## The starting design

The starting design was a 73-residue minibinder that laid two helices against a DUF6455 family protein from Phyllobacteriaceae. All structures and binding effects described here were computed, and none has been tested by experiment.

Target sequence: MGNLADRIGAKARNMSEMFEQCGVAPTALAMDRLGFTLAAAARSCMLCPAEKECRLWLDLQGSAGRADPPSFCPNAGRIHRARELAL

Starting binder sequence: MSKKEVIIAYLRFVKEIFKTLAELLKDVDDEEEAEKIAKTVEELMKIAVKAFKELIEEAEEEGGEEEEEEEEE

Co-folded model of the target and the binder:
């Protein structure tokens, strides 16, 4: 068990790493729907019950790339949409 | 995106996050859990502020005018 300081911000870090692993820039989410998409993504991570699964999945990834988001991730749809818009 | 559109998007983001924070804190009586929620929002805001700042800088560069309208004229 880590102390409280070690756990502060873990959800935010996991969200950022998920975007990076899936090849999505936060600016793409910020532009989409005039800021609502990024807000929804943040809220979804704050409410996500699968933090341990998320951390394990992220730790199994190698270098950053264009991985497909795991099905448990509440942002999977937003990530797919952002990647399609970037094409 | 124009600079105005980026500012509007940022304000909408702030509004939505602030509403989310208020809703989450309303259901929480444990001070330690409330602090964790607030810290999580703080870190999420840092990510978002960086993204919106980058968008503003891009809008200023694409405007093609780097005249600083400060009091130098």

On the binder's first helix, Ala9, Arg12, Phe13 and Glu16 covered the target from Leu34 to Ala39, while Thr20 hydrogen-bonded to target Arg43. On the second helix, Leu44 sat among mostly nonpolar target side chains, and Ala51, Phe52 and Leu55 lay along the target helix running from Pro26 to Met31.

## Candidate 1: F13L and L55D

Binder Phe13 had rested on target Leu38 and Ala39, and binder Leu55 on target Thr27, Ala30 and Met31. Predicted affinity fell sharply when both were replaced. The binder could not be placed reliably. Shrinking one hydrophobic contact and charging another could each have contributed.

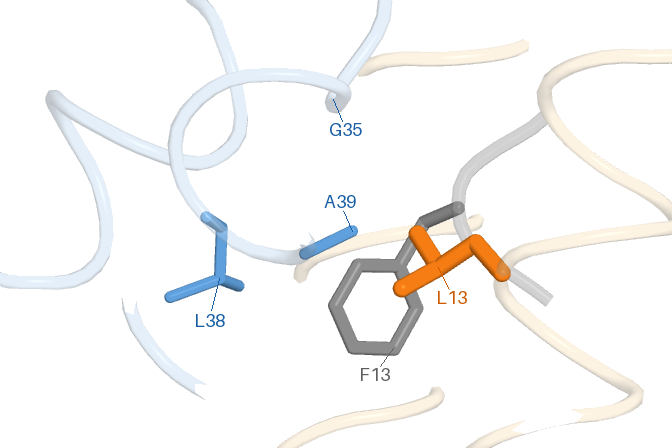
F13L beside target Gly35, Leu38 and Ala39, with the old side chain gray, the new one orange and target residues blue. Throughout, dashed lines are the polar contacts of just the one model drawn; only those that persist from model to model count as bonds in the text.

## Candidate 2: T40K

Thr40, on the binder's second helix, had only grazed target Gly9, Lys11, Ala12 and Met46. Lysine left predicted binding about the same and was not kept. It reached target Ala5, Ile8 and Gly9, but contacts lost by binder Arg12 and Leu24 may have offset the gain.

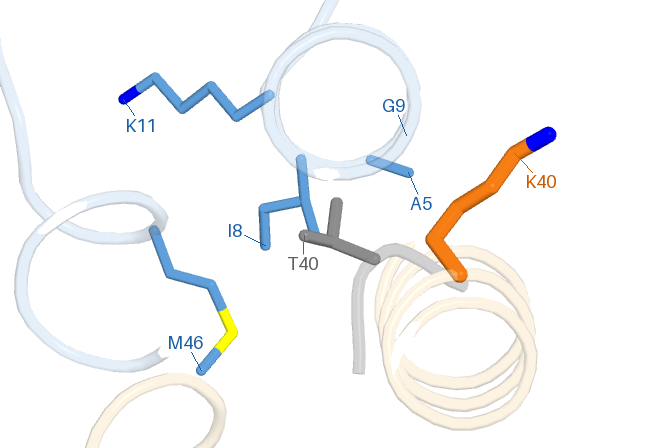
T40K among target Ala5, Ile8, Gly9, Lys11 and Met46.

## Candidate 3: R12N

Arg12, on the binder's first helix, had leaned against target Leu34. The mutation was predicted to boost binding and entered the parent sequence. Asn12 hydrogen-bonded to the backbone of target Leu34 and touched target Phe36, while binder Ile8 also gained contact with that leucine. A short amide probably suited the accessible backbone of this target loop better than a long, flexible arginine.

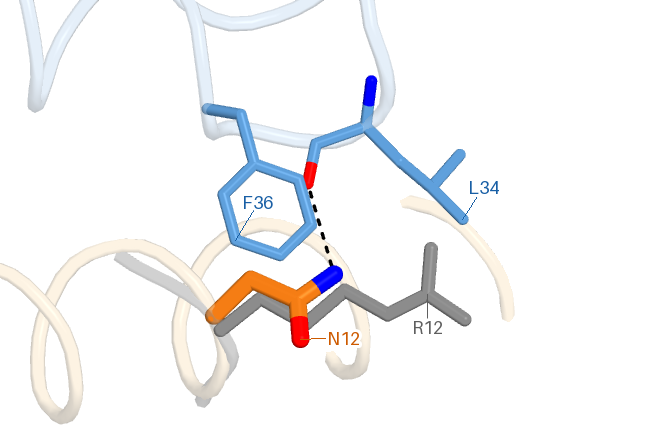
R12N next to target Leu34 and Phe36.

## Candidate 4: E16V and L44F

Binder Glu16 had contacted target Phe36 and Ala39, and binder Leu44 had sat among target Ala12, Met15, Ala42 and Met46. The pair gave a better predicted binder, and both mutations were carried forward. Val16 kept the same nonpolar partners without a charge, and Phe44 extended to target Lys11 and Cys45. A better hydrophobic fit at either site could explain the gain.

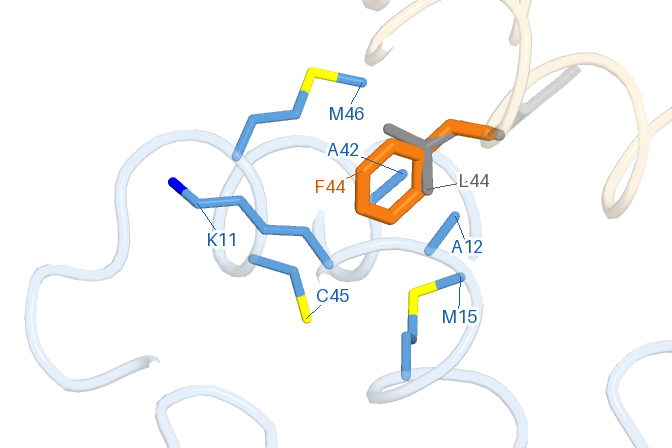
L44F among target Lys11, Ala12, Met15, Ala42, Cys45 and Met46.

## Candidate 5: F13Q and E23W

In the parent sequence, Phe13 covered target Leu38, Ala39 and Ala42, and binder Glu23 formed a salt bridge with target Arg43. This candidate was far less likely to bind, by the model. No dependable complex emerged, perhaps because an aromatic contact and a charge pair were removed together.

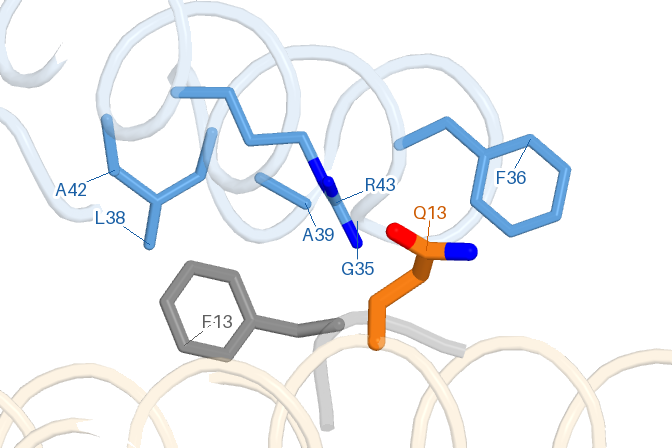
F13Q with target residues including Leu38, Ala39, Ala42 and Arg43.

## Candidate 6: E5F and F13M

Binder Glu5 had just brushed target Leu34, while binder Phe13 lay on target Leu38, Ala39 and Ala42. The result was far inferior by the score. Phe5 gained target Met31 and Leu34, but Met13 held only target Ala39, and binder Phe52 lost target Leu38. Looser packing around that leucine may have outweighed the added contact at the edge.

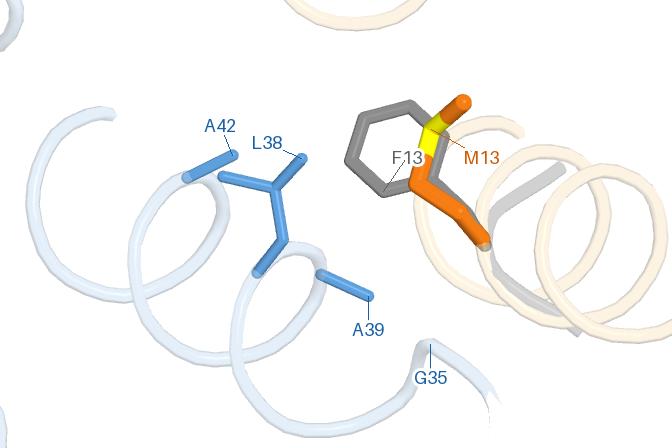
F13M near target Gly35, Leu38, Ala39 and Ala42.

## Candidate 7: F44W and L55F

Binder Phe44 had occupied the site around target Met15, Cys45 and Met46, and binder Leu55 had met target Thr27, Ala30 and Met31. Enlarging both was predicted to diminish binding. Trp44 hydrogen-bonded to the backbone of target Ile8 but lost Cys45, while Phe55 kept the same partners. Binder Lys36 and Ala51 also lost contacts, suggesting that the extra bulk shifted the second helix.

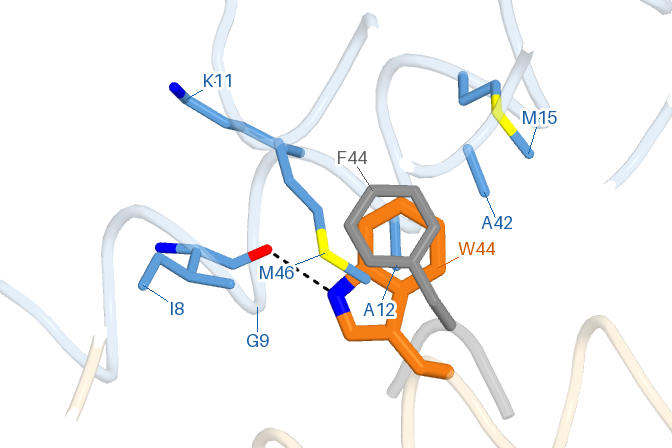
F44W with target residues including Ile8, Ala12, Met15, Ala42 and Met46.

## Candidate 8: E43A and A51E

Binder Glu43 had skimmed target Gly9 and Ala12, and binder Ala51 had nestled against target Pro26 and Thr27. Predicted affinity fell. Ala43 remained peripheral and Glu51 kept both neighbors, but binder Ile47, Glu54 and Leu55 gave up contacts. A larger, charged residue at position 51 may have fitted poorly, though its effect was not isolated.

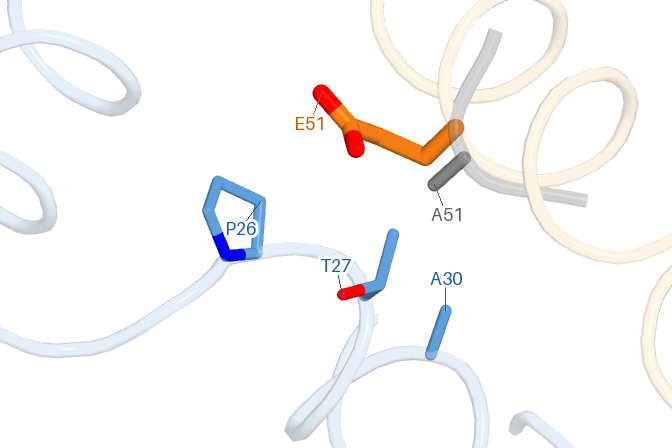
A51E beside target Pro26, Thr27 and Ala30.

## Candidate 9: T40K and E43L

In this parent sequence, Thr40 hydrogen-bonded to the backbone of target Ile8, and binder Glu43 lay at the fringe of target Gly9 and Ala12. Predicted affinity rose, and both mutations were kept. Lys40 traded the hydrogen bond for contact along target Ala5, Ile8 and Gly9, while Leu43 hardly engaged the target. Because T40K alone had been neutral earlier, the gain probably depended on E43L, which removed a charge, or on the mutations adopted in between.

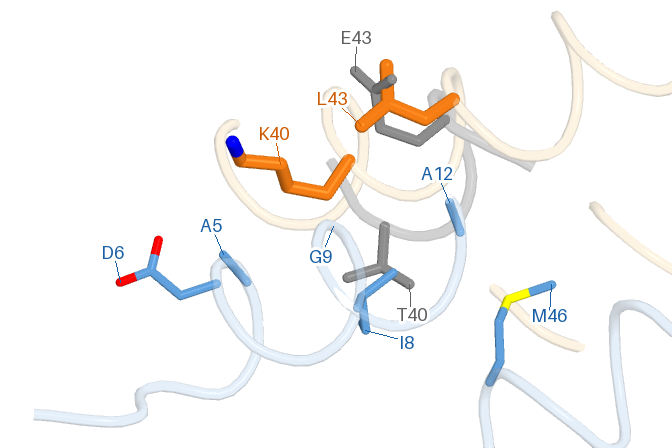
T40K and E43L with target residues including Ala5, Ile8, Gly9 and Ala12.

## Candidate 10: F13W and L24I

Binder Phe13 had spanned target Leu38, Ala39 and Ala42, whereas binder Leu24 only approached target Leu4, Ile8, Met46 and Leu47. The candidate was a poorer predicted binder. Ile24 settled against the last three of those residues, but Trp13 lost target Ala42. The larger ring may have matched this surface less well, despite contacts gained elsewhere.

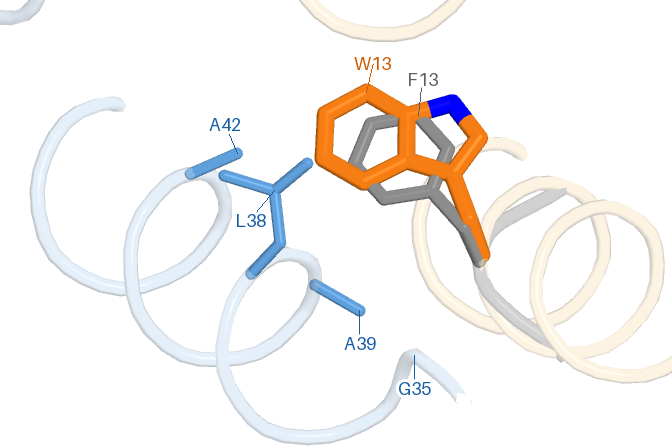
F13W near target Gly35, Leu38, Ala39 and Ala42.

## Candidate 11: I17V

Ile17, on the binder's first helix, had touched target Met46. Predicted affinity was essentially unchanged, and the parent sequence stayed. Val17 preserved the contact, so isoleucine's extra carbon appeared to add little.

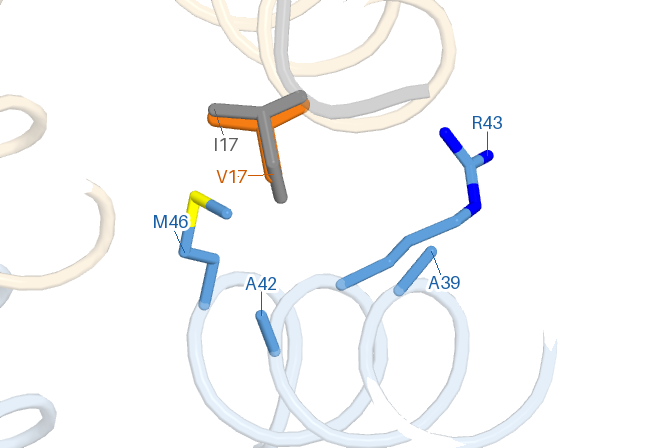
I17V facing target Ala39, Ala42, Arg43 and Met46.

## Candidate 12: I17V and D27L

Binder Ile17, next to target Met46, was shortened again, together with a mutation of Asp27, a binder loop residue with no lasting target contact. The candidate was level with the parent sequence by the score and was not adopted. Val17 still met the methionine, and Leu27 found no partner, which probably left its hydrophobic surface unused.

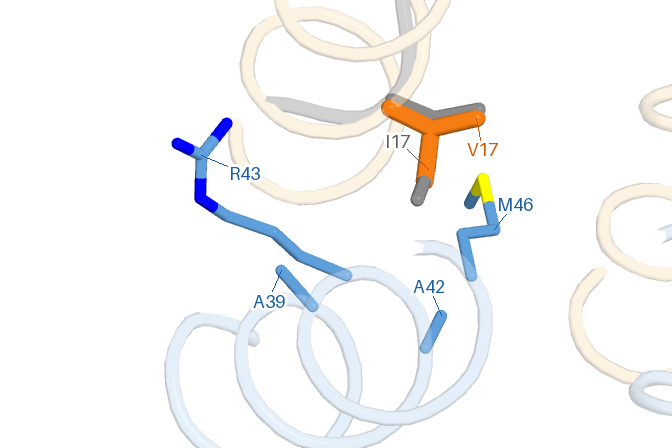
I17V alongside target Ala39, Ala42, Arg43 and Met46.

## Candidate 13: L11R

Leu11, on the binder's first helix, had made no persistent contact with the target. With arginine, the design was about as likely to bind, by the model, and the parent sequence was retained. Arg11 also stayed clear of the interface, which likely explained why the charge was tolerated.

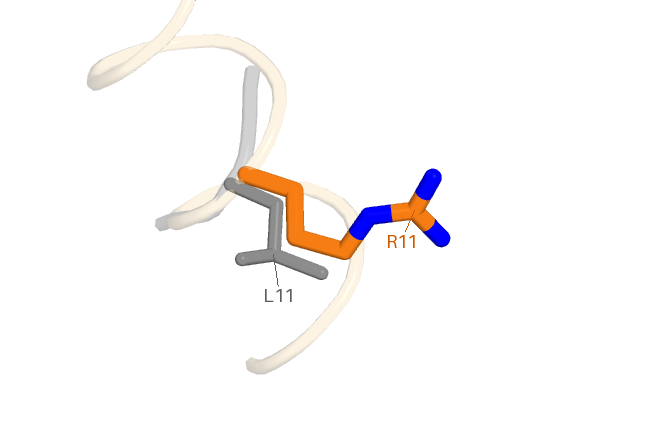
L11R, with no target residue near enough to draw.

## Candidate 14: N12D and V41P

Binder Asn12 had bonded to the backbone of target Leu34 and touched Phe36, while binder Val41 lay against target Ile8 and Met46. These mutations were predicted to diminish binding greatly, and no reliable arrangement was found. Aspartate's charged side chain cannot donate a hydrogen bond as asparagine's can, and proline tends to disrupt a helix, so either could have been responsible.

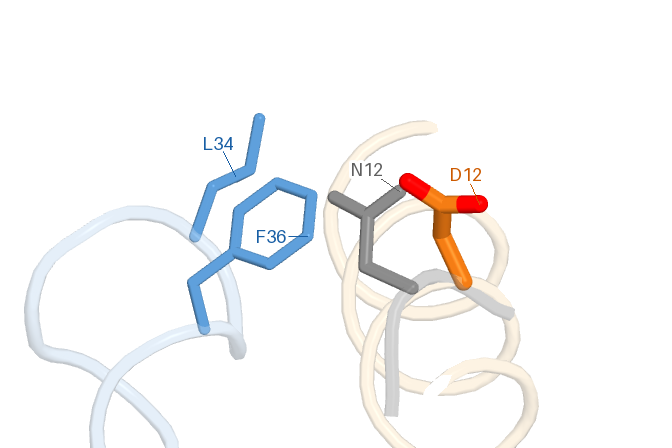
N12D laid onto the parent sequence's pose, beside target Leu34 and Phe36.

## Candidate 15: F13M and L55I

Binder Phe13 had contacted target Leu38, Ala39 and Ala42, and binder Leu55 had rested on target Thr27 and Met31. The pair proved inferior by the score. Ile55 kept those partners, but Met13 exchanged target Ala42 for Gly35, and binder Phe52 lost target Leu38. That loss also occurred in candidate 6, hinting that the Phe13 ring supported neighboring packing.

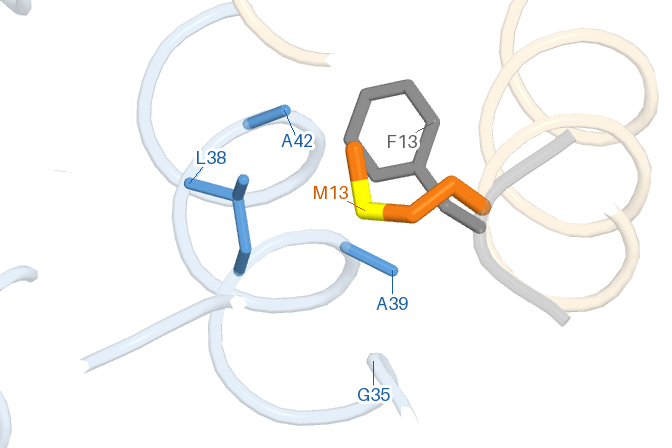
F13M beside target Gly35, Leu38, Ala39 and Ala42.

## Candidate 16: I17E and A48N

Binder Ile17 had met target Met46, and binder Ala48 had lightly touched target Leu38. The model made this candidate less likely to bind. Glu17 and Asn48 made only glancing contacts, and binder Phe13, Phe44 and Ile47 all lost some packing. Polar groups probably sat badly in this nonpolar center.

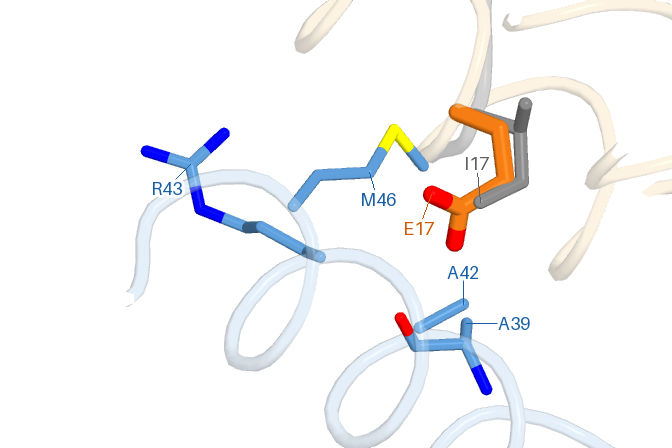
I17E near target Ala39, Ala42, Arg43 and Met46.

## Candidate 17: Y10H

Tyr10, on the binder's first helix, had no regular partner on the target. Predicted binding held steady, and the mutation was left out. His10 likewise made no sustained contact, consistent with a position outside the interface.

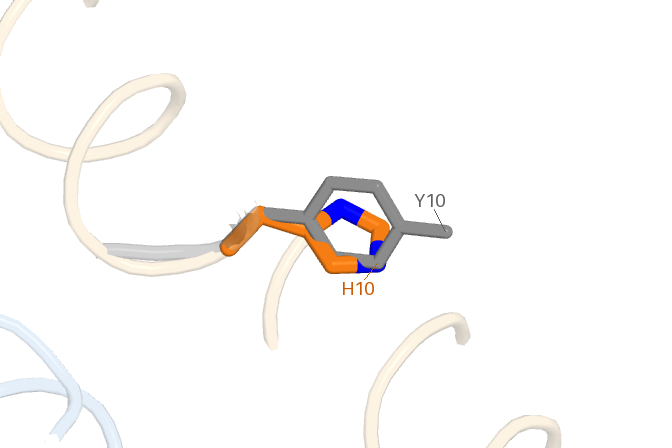
Y10H, with no target residue within drawing range.

## Candidate 18: L24R and A51E

Binder Leu24 had bordered target Leu4, Ile8, Met46 and Leu47, and binder Ala51 had sat against target Pro26 and Thr27. A much poorer predicted binder resulted, with no trustworthy placement on the target. Both mutations put long, charged side chains near largely nonpolar surfaces, a plausible cause that could not be assigned to either alone.

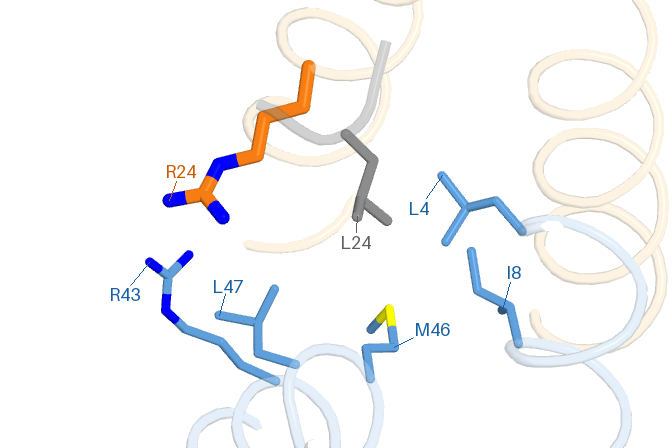
L24R laid onto the parent sequence's pose, among target Leu4, Ile8, Arg43, Met46 and Leu47.

## Candidate 19: T20M and K40F

Binder Thr20 had hydrogen-bonded to target Arg43 and touched Met46, while binder Lys40 ran along target Ala5, Ile8 and Gly9. Predicted affinity fell steeply. The modeled complex was too uncertain to show new contacts. Losing the threonine hydroxyl, or pressing a rigid ring against the target's first helix, might have accounted for the drop.

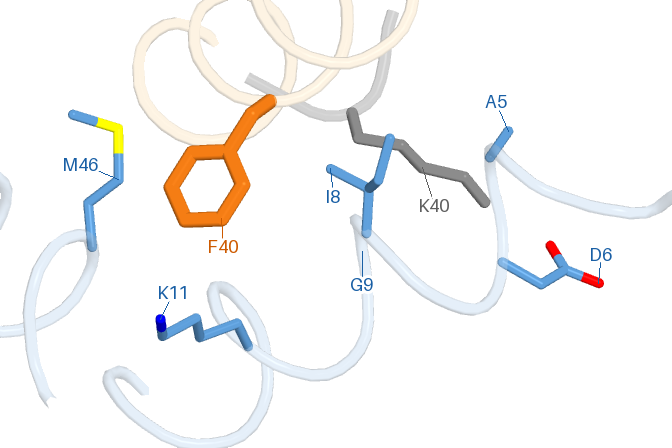
K40F with target residues including Ala5, Ile8, Gly9 and Lys11.

## The final design

The best design was candidate 9, which carried R12N, E16V, T40K, E43L and L44F. It was a far better predicted binder than the starting design, and its interface was modeled with confidence.

Final binder sequence: MSKKEVIIAYLNFVKVIFKTLAELLKDVDDEEEAEKIAKKVELFMKIAVKAFKELIEEAEEEGGEEEEEEEEE

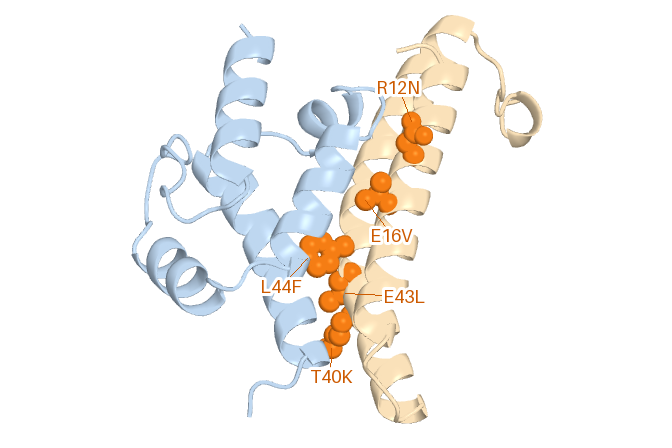
The final complex, with the target pale blue, the binder pale orange and the side chains that differ from the start as orange spheres.

## What the predictions favored

The predictions favored a mostly hydrophobic face built around two binder phenylalanines. Phe13 covered target Leu38, Ala39 and Ala42, and every candidate that replaced it fared worse, although each carried a second mutation. Phe44 filled the site around target Met15, Cys45 and Met46. Candidates with tryptophan at either position lost ground. Around these rings, the preferred binder had nonpolar side chains of modest size: Val16, isoleucine or valine at 17, Val41, Ala48, Ala51 and Leu55.

Favored polar residues had specific partners. Binder Asn12 bonded to the target backbone at Leu34, and binder Thr20 and Glu23 engaged target Arg43. Binder Lys40 lay along the target's first helix, with a predicted gain only in the later design that also carried Leu43.

Mutations at binder positions 10, 11 and 27 made little predicted difference. Judging from paired mutations, the changes to avoid were charge at binder positions 17, 24, 51 or 55, loss of the hydrogen-bonding groups at 12 and 20, and proline within the second helix.